SepF is a bacterial cell division protein, and the target here was the Fusobacterium version, or possibly one domain of it.

Target sequence: MDCEIAFFKPERFEECLKYVGYLKENKYVHINLADVEENTKKRIMDFLSGAMFIQEGKIIYLGENIICTVPKNGKYFLEYENKLSKKDYPGSYDEEEEIIPIFRK

Starting minibinder, 78 residues: SAELEGLPPEEAEALLRERKRLARSYIRFTAAQLIRLKGMDAREVERTEREALRAVREDRPEEGLTIMSDLGALAMNN

Structure prediction before any mutation:
Amino acid sequence: MDCEIAFFKPERFEECLKYVGYLKENKYVHINLADVEENTKKRIMDFLSGAMFIQEGKIIYLGENIICTVPKNGKYFLEYENKLSKKDYPGSYDEEEEIIPIFRK
Amino acid sequence: SAELEGLPPEEAEALLRERKRLARSYIRFTAAQLIRLKGMDAREVERTEREALRAVREDRPEEGLTIMSDLGALAMNN
């Protein structure tokens, strides 16, 4: 089974052109920009913004160097911080293996 | 800090708080992805997750993010 996620740490802008295949396949793409200079970082961010606009997905900017692209209809992890309660969901929850492991309480 | 004098202390603290919140969410979600989607050993991922969350508690959210992203990158190479 192909991976539904990918992680990259580019050193040059051209490496991001290869990410397009992952974006088109609706995968989550994690990108660490620590090894590129600021101008290249901006180019990559602009490139991904355009690509995700077409794909109808989202980009999450995490601190200074981490980007995560979220595919169309993908789970949006920023919405979990206050959804979990001390009481867990019932065991009849449909996709428990797809739920973030920390959702219980 | 003098280098951030254009930024009031309250705004700096709020920014750090938000950075920590986002980092915790990313770390927990990414750990789950690595276990579920990449089939990584859960004990190894959880150990690394604890290290990343510790960095966040110690006011180093960027380090926490990098710890998890680096783990993911290693999974892609093997």

The site lay across the target's strands, where I5, F7, H30 and I66 offered a largely hydrophobic surface, bordered by the L62 to N65 loop and the aromatic pair Y76 and F77. The binder covered it with its second and fourth helices. All structures were computed, and each substitution's effect was inferred from how a prediction rated the interface, with nothing measured.

## Variant 1

L22->R with E62->K was predicted to bind far worse than the starting design, the first template. Binder L22 had rested on target L78, while binder E62 lay against target G63 and E64 and hydrogen-bonded to the latter's backbone. The variant could not be placed reliably, and either new positive charge may have been responsible.

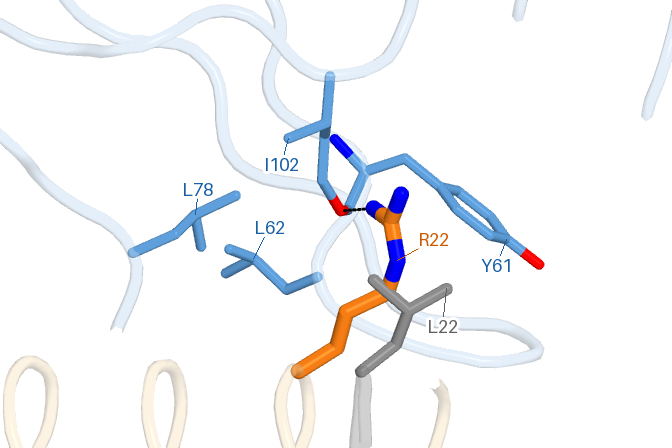
L22->R, with the old side chain gray, the new one orange, and target Y61, L62, L78 and I102 blue. In every panel, a dashed line is a polar contact in that particular model; the text counts only contacts that most of the models share.

## Variant 2

E62->W alone made predicted binding far worse. No dependable pose emerged, but the single change showed that binder position 62 was sensitive. A bulky indole probably could not reproduce the glutamate's fit and backbone hydrogen bond at the target loop.

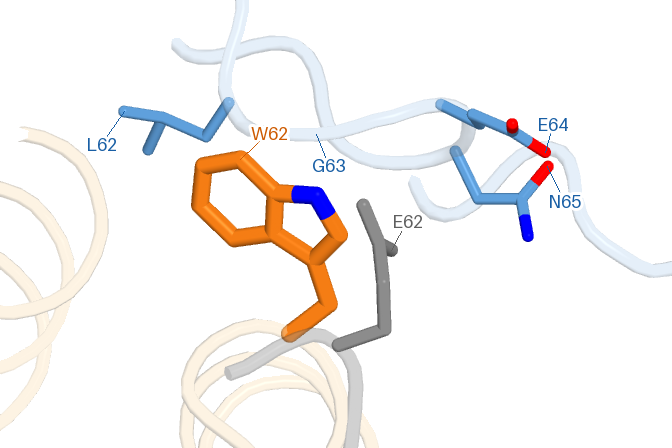
E62->W beside target L62, G63, E64 and N65.

## Variant 3

Together, S25->R, T30->N and Q33->E were predicted to bind far worse. The arginine gained a salt bridge to target E81, but the binder shifted and target H30 lost its contact with binder position 30 and its hydrogen bonds to positions 26 and 33. Losing hold of that histidine plausibly outweighed the new charge pair.

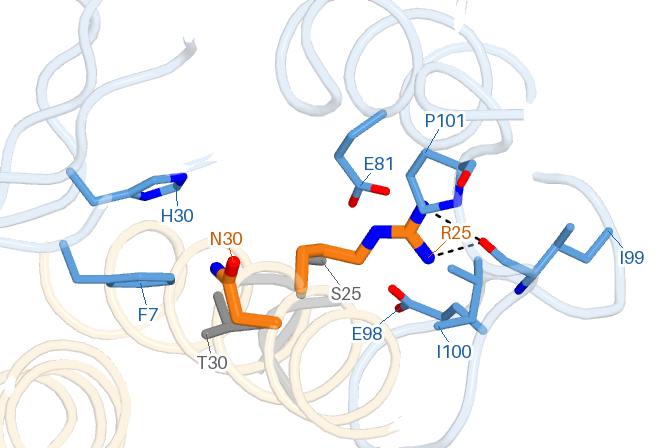
S25->R and T30->N near target F7, H30 and E81, with the old binder laid onto the new pose.

## Variant 4

Predicted binding was worse with L65->I and M76->V. Binder I65 kept target L62 and added I66, whereas the short V76 kept target F7 but no longer reached A6. Lost reach or the poorer helix propensity of two beta-branched residues could have accounted for the decline.

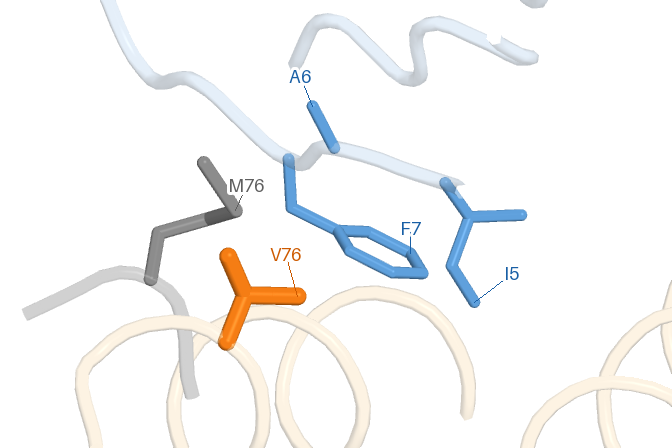
M76->V beside target I5, A6 and F7.

## Variant 5

S69->H with N78->Q was predicted to bind better and became the template. The serine had only grazed the target. Binder H69 nestled against target F7, H30, I31, N32 and I66 and hydrogen-bonded to the backbone of F8 and N32. Binder position 78 made no lasting contact either way, so the likelier contributor was the histidine, whose ring could both fill space and satisfy polar groups.

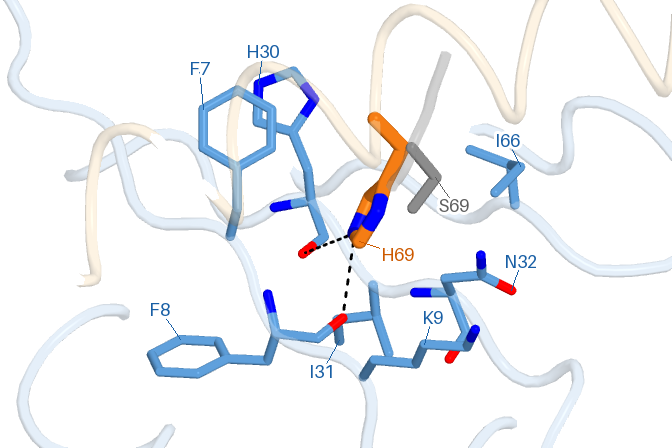
S69->H among target F7, F8, H30, I31, N32 and I66.

## Variant 6

The pair E3->K and F29->I gave worse predicted binding. Binder position 3 remained marginal, just brushing target E64. Binder F29 had lain against target Y28, F77 and I100; in the shifted pose, I29 met Y76, F77 and Y80, and binder L22 left target L78. A short, branched side chain may have suited this aromatic patch less well.

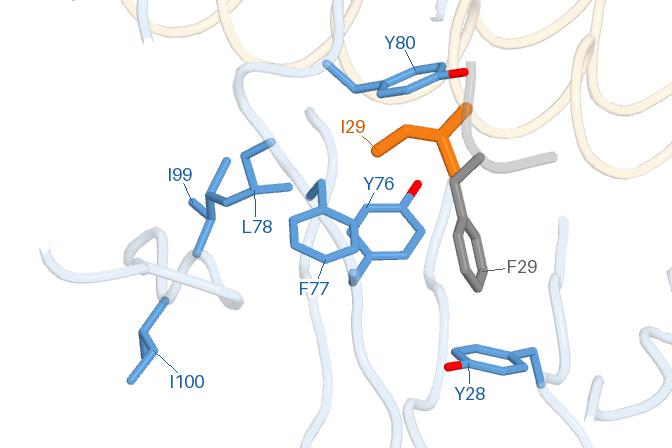
F29->I near target Y28, Y76, F77, Y80 and I100.

## Variant 7

With L22->M alone, the design was predicted to bind better, and the substitution was carried forward. Methionine kept the contact with target L78 and also reached L62, suggesting that its longer, flexible chain bridged the two leucines. As the pose adjusted, binder L37 gained target I5 and binder R19 left target G63.

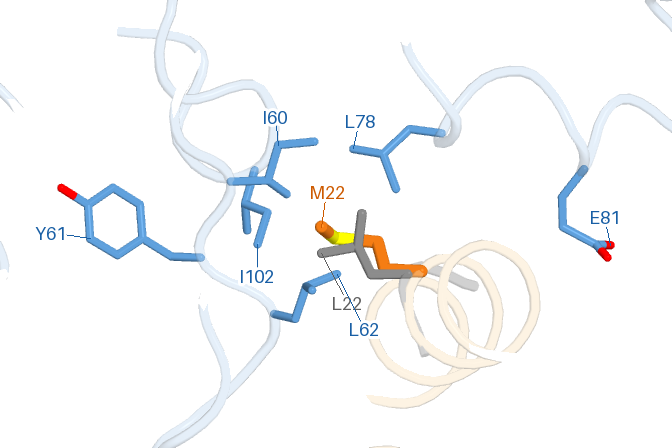
L22->M with target Y61, L62, L78 and E81.

## Variant 8

Q33->F was predicted to bind worse. The ring kept target I5 and added F7 and F103, but could not make the glutamine's hydrogen bond to target H30. The binder moved, and its T30 also lost that histidine. Extra hydrophobic contact apparently did not repay the polar interaction.

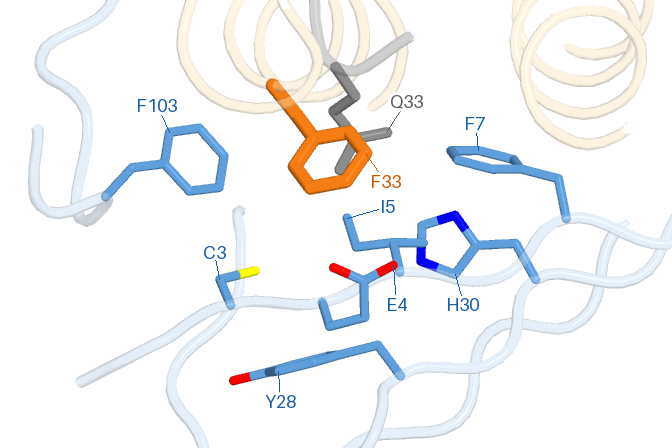
Q33->F among target I5, F7, H30 and F103.

## Variant 9

Combining E62->L and L65->K left predicted binding far worse, with no trustworthy pose. The first substitution removed the carboxylate that had bonded to the backbone of target E64. The second put a charge where leucine had covered target L62 and I66. Either could have loosened the fourth helix from the site.

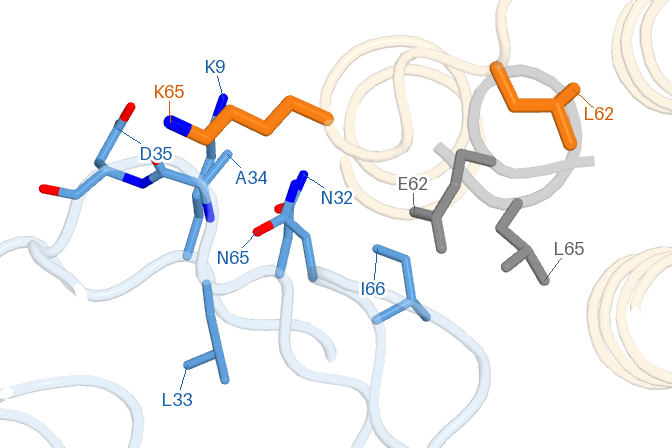
E62->L and L65->K laid onto the earlier design's pose, near target K9, N32, N65 and I66.

## Variant 10

F29->T, L34->Q and R36->K were together predicted to bind far worse. Binder F29 had contacted target Y28, K75 and F77, but in the altered pose threonine only skimmed F77. Binder Q34 stayed on target F7, now offering a polar amide to the ring, and K36 had no stable partner. Reduced hydrophobic cover was the likely cost, despite a new salt bridge from binder D70 to target K9.

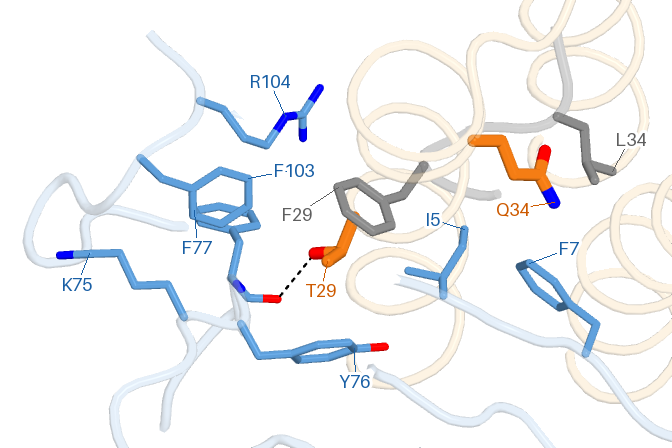
F29->T and L34->Q with target I5, F7, K75 and F77.

## Variant 11

On its own, T30->H produced far worse predicted binding. The threonine had fitted against both target F7 and H30; the binder's new histidine touched only the latter, and the pose moved. The space probably favored a compact side chain over a ring.

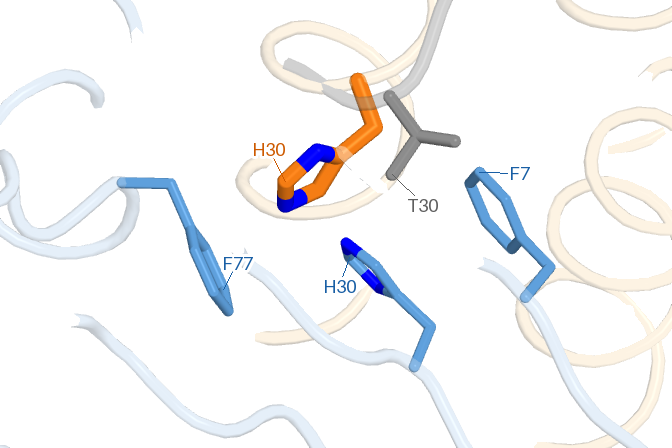
Binder T30->H beside target F7, H30 and F77.

## Variant 12

The variant carrying L37->W, E62->Q and L65->S was expected to bind far worse. Binder W37 added target Y28, but Q62 lost target G63 and the bond to the E64 backbone. Binder S65 traded hydrophobic contact with target L62 and I66 for a hydrogen bond to the L62 backbone. The pose shifted, and a poorer grip on this loop again seemed a likely cause.

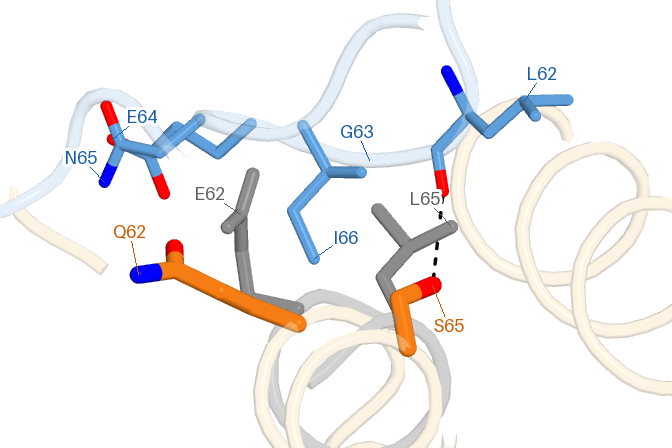
E62->Q and L65->S along target L62, G63, E64, N65 and I66.

## Variant 13

S25->L left predicted binding about the same and was not kept. The leucine met target F77 and E81 in place of the serine's L78. With the accompanying shift, binder R19 regained target G63 while binder L37 lost target I5, so gains and losses may have cancelled.

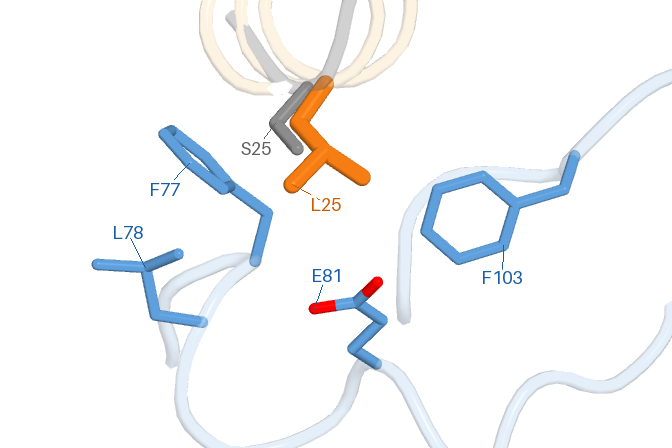
S25->L near target F77, L78 and E81, with the old binder laid onto the new pose.

## Variant 14

S25->R, Y26->N and F29->M were jointly predicted to bind better and formed the next template. Binder Y26 had hydrogen-bonded to target H30 and touched L62, I66 and F77. The smaller asparagine bonded instead to the backbone of target L62 and to Y76. Binder M29 settled on target Y76 and F77, and binder R25 also lay on F77.

In the new pose, binder L37 added target E4 and Y28, while binder M22 lost both target leucines. The three substitutions may have cooperated in reseating the helix, and none could be credited alone.

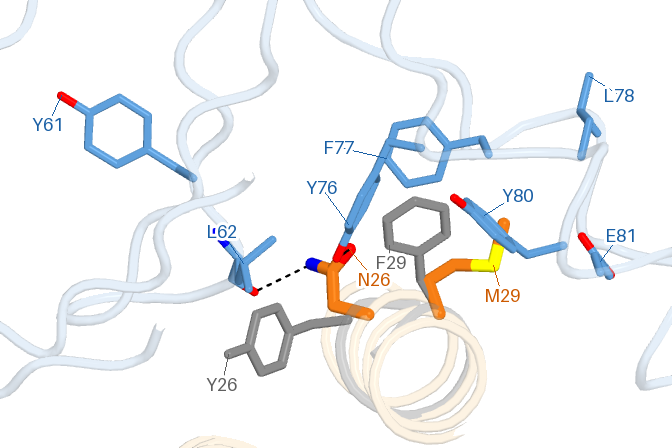
Y26->N and F29->M near target L62, Y76 and F77, with the old binder laid onto the new pose.

## Variant 15

Two reversions, R25->S and N26->Y, plus Q33->K made predicted binding far worse. Binder S25 lost target F77, and Y26 returned to target H30, giving up the asparagine's two hydrogen bonds. Binder K33 kept target I5 but not its bond to H30. The pose changed and binder L37 left target E4 and I5, suggesting that the new seating had come undone.

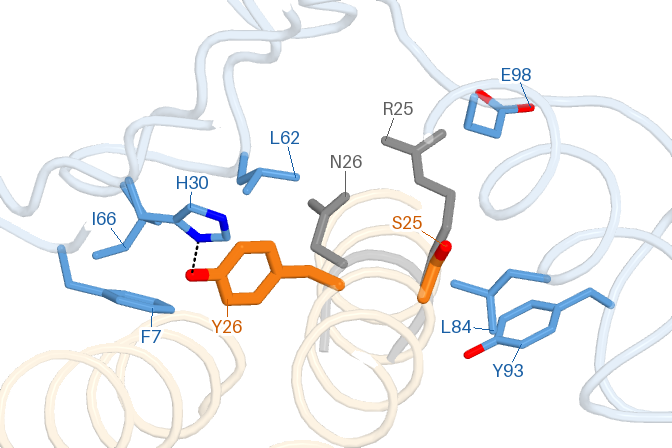
N26->Y and R25->S with target F7, H30, L62 and I66.

## Variant 16

Predicted binding was essentially unchanged by M76->I, and the template kept its methionine. That residue had rested on target A6, whereas isoleucine scarcely reached F7. The contact apparently contributed little in this template.

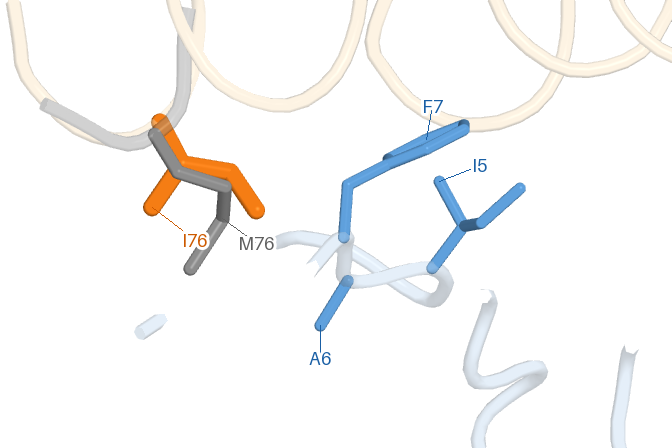
M76->I near target I5, A6 and F7, with the old binder laid onto the new pose.

## Variant 17

With A14->P, N26->Y and M29->S, the design was predicted to bind far worse. Binder Y26 again exchanged the bonds to target L62 and Y76 for one to H30, and the small S29 lost target Y76. Binder P14 lay outside the interface, but proline could have destabilized the second helix, so the cause remained ambiguous.

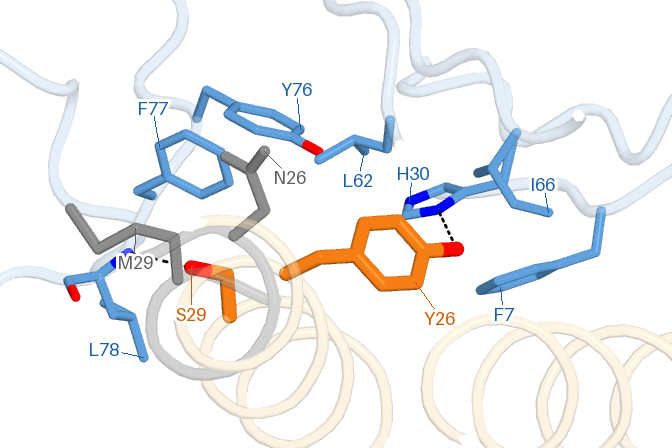
N26->Y and M29->S among target H30, L62, I66, Y76 and F77.

## Variant 18

R28->F and A31->K led to worse predicted binding. Neither position had engaged the target steadily. Binder F28 now reached target L78, I99, I100 and I102, while binder K31 stayed free. However, binder M29 lost target F77 and binder T30 lost target F7, so the new patch seemed to come at the expense of central packing.

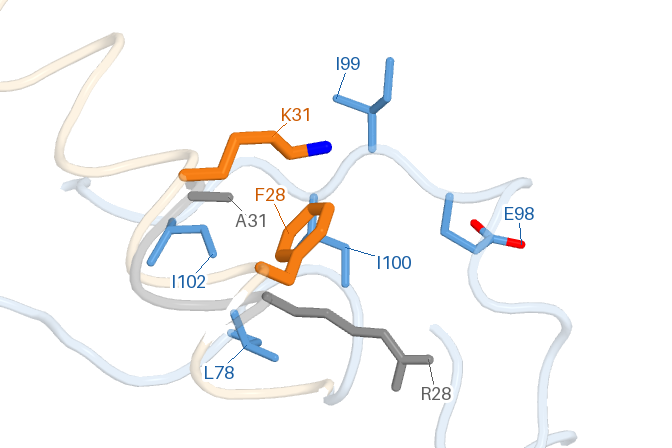
R28->F and A31->K with target L78, I99, I100 and I102.

## Variant 19

N26->V, A32->T and R36->E were predicted to bind far worse as a set. Binder V26 touched target F77 but could not replace the asparagine's hydrogen bonds. Binder positions 32 and 36 stayed off the interface. The pose moved, costing target H30 its contact with binder T30 and its bond to binder Q33, and these combined losses offered the likeliest explanation.

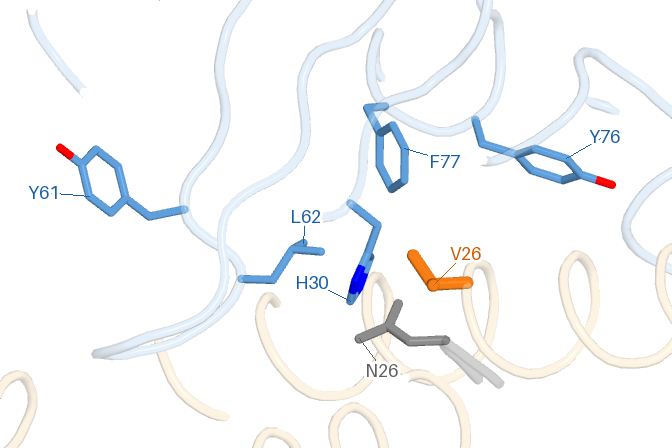
N26->V beside target H30, L62, Y76 and F77.

## The resulting design

The best design was variant 14, predicted to bind far better than the start. It carried L22->M, S25->R, Y26->N, F29->M, S69->H and N78->Q.

Final sequence: SAELEGLPPEEAEALLRERKRMARRNIRMTAAQLIRLKGMDAREVERTEREALRAVREDRPEEGLTIMHDLGALAMNQ

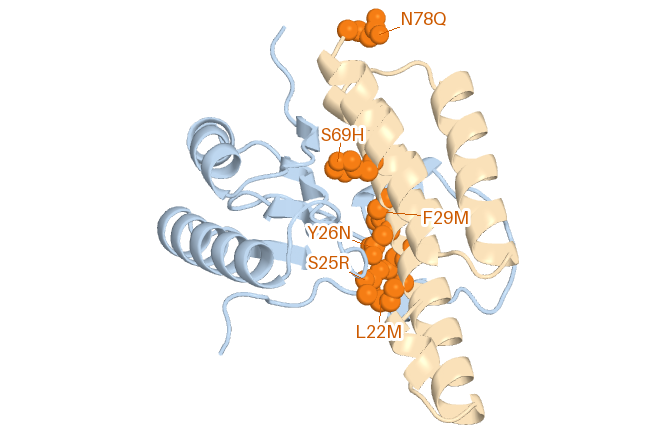
The final complex, with the target pale blue, the binder pale orange and side chains that differ from the start as orange spheres.

## What the target wanted

Over the target's strands, the predictions favored close packing combined with specific hydrogen bonds: a compact binder T30 against target F7 and H30, binder Q33 bonded to that histidine, and binder H69 filling the space beside it while bonding to the target backbone. Binder L34 and L37 supplied hydrophobic cover for target F7 and I5.

At the loops, they favored binder E62 on the backbone of target E64, hydrophobic binder L65 on target L62, and the binder trio R25, N26 and M29, with the small amide linking target L62 and Y76 and the longer chains lying on F77. Methionine helped at binder position 22, although its contacts did not survive the later shift.

The single substitutions that hurt predicted binding all put rings at binder positions 30, 33 or 62. Small polar residues at 29, polar or charged ones at 65, and replacement of N26 were also disfavored, though only alongside other changes. Added contacts generally did not help when they displaced those with target F7, H30 or the L62 to N65 loop.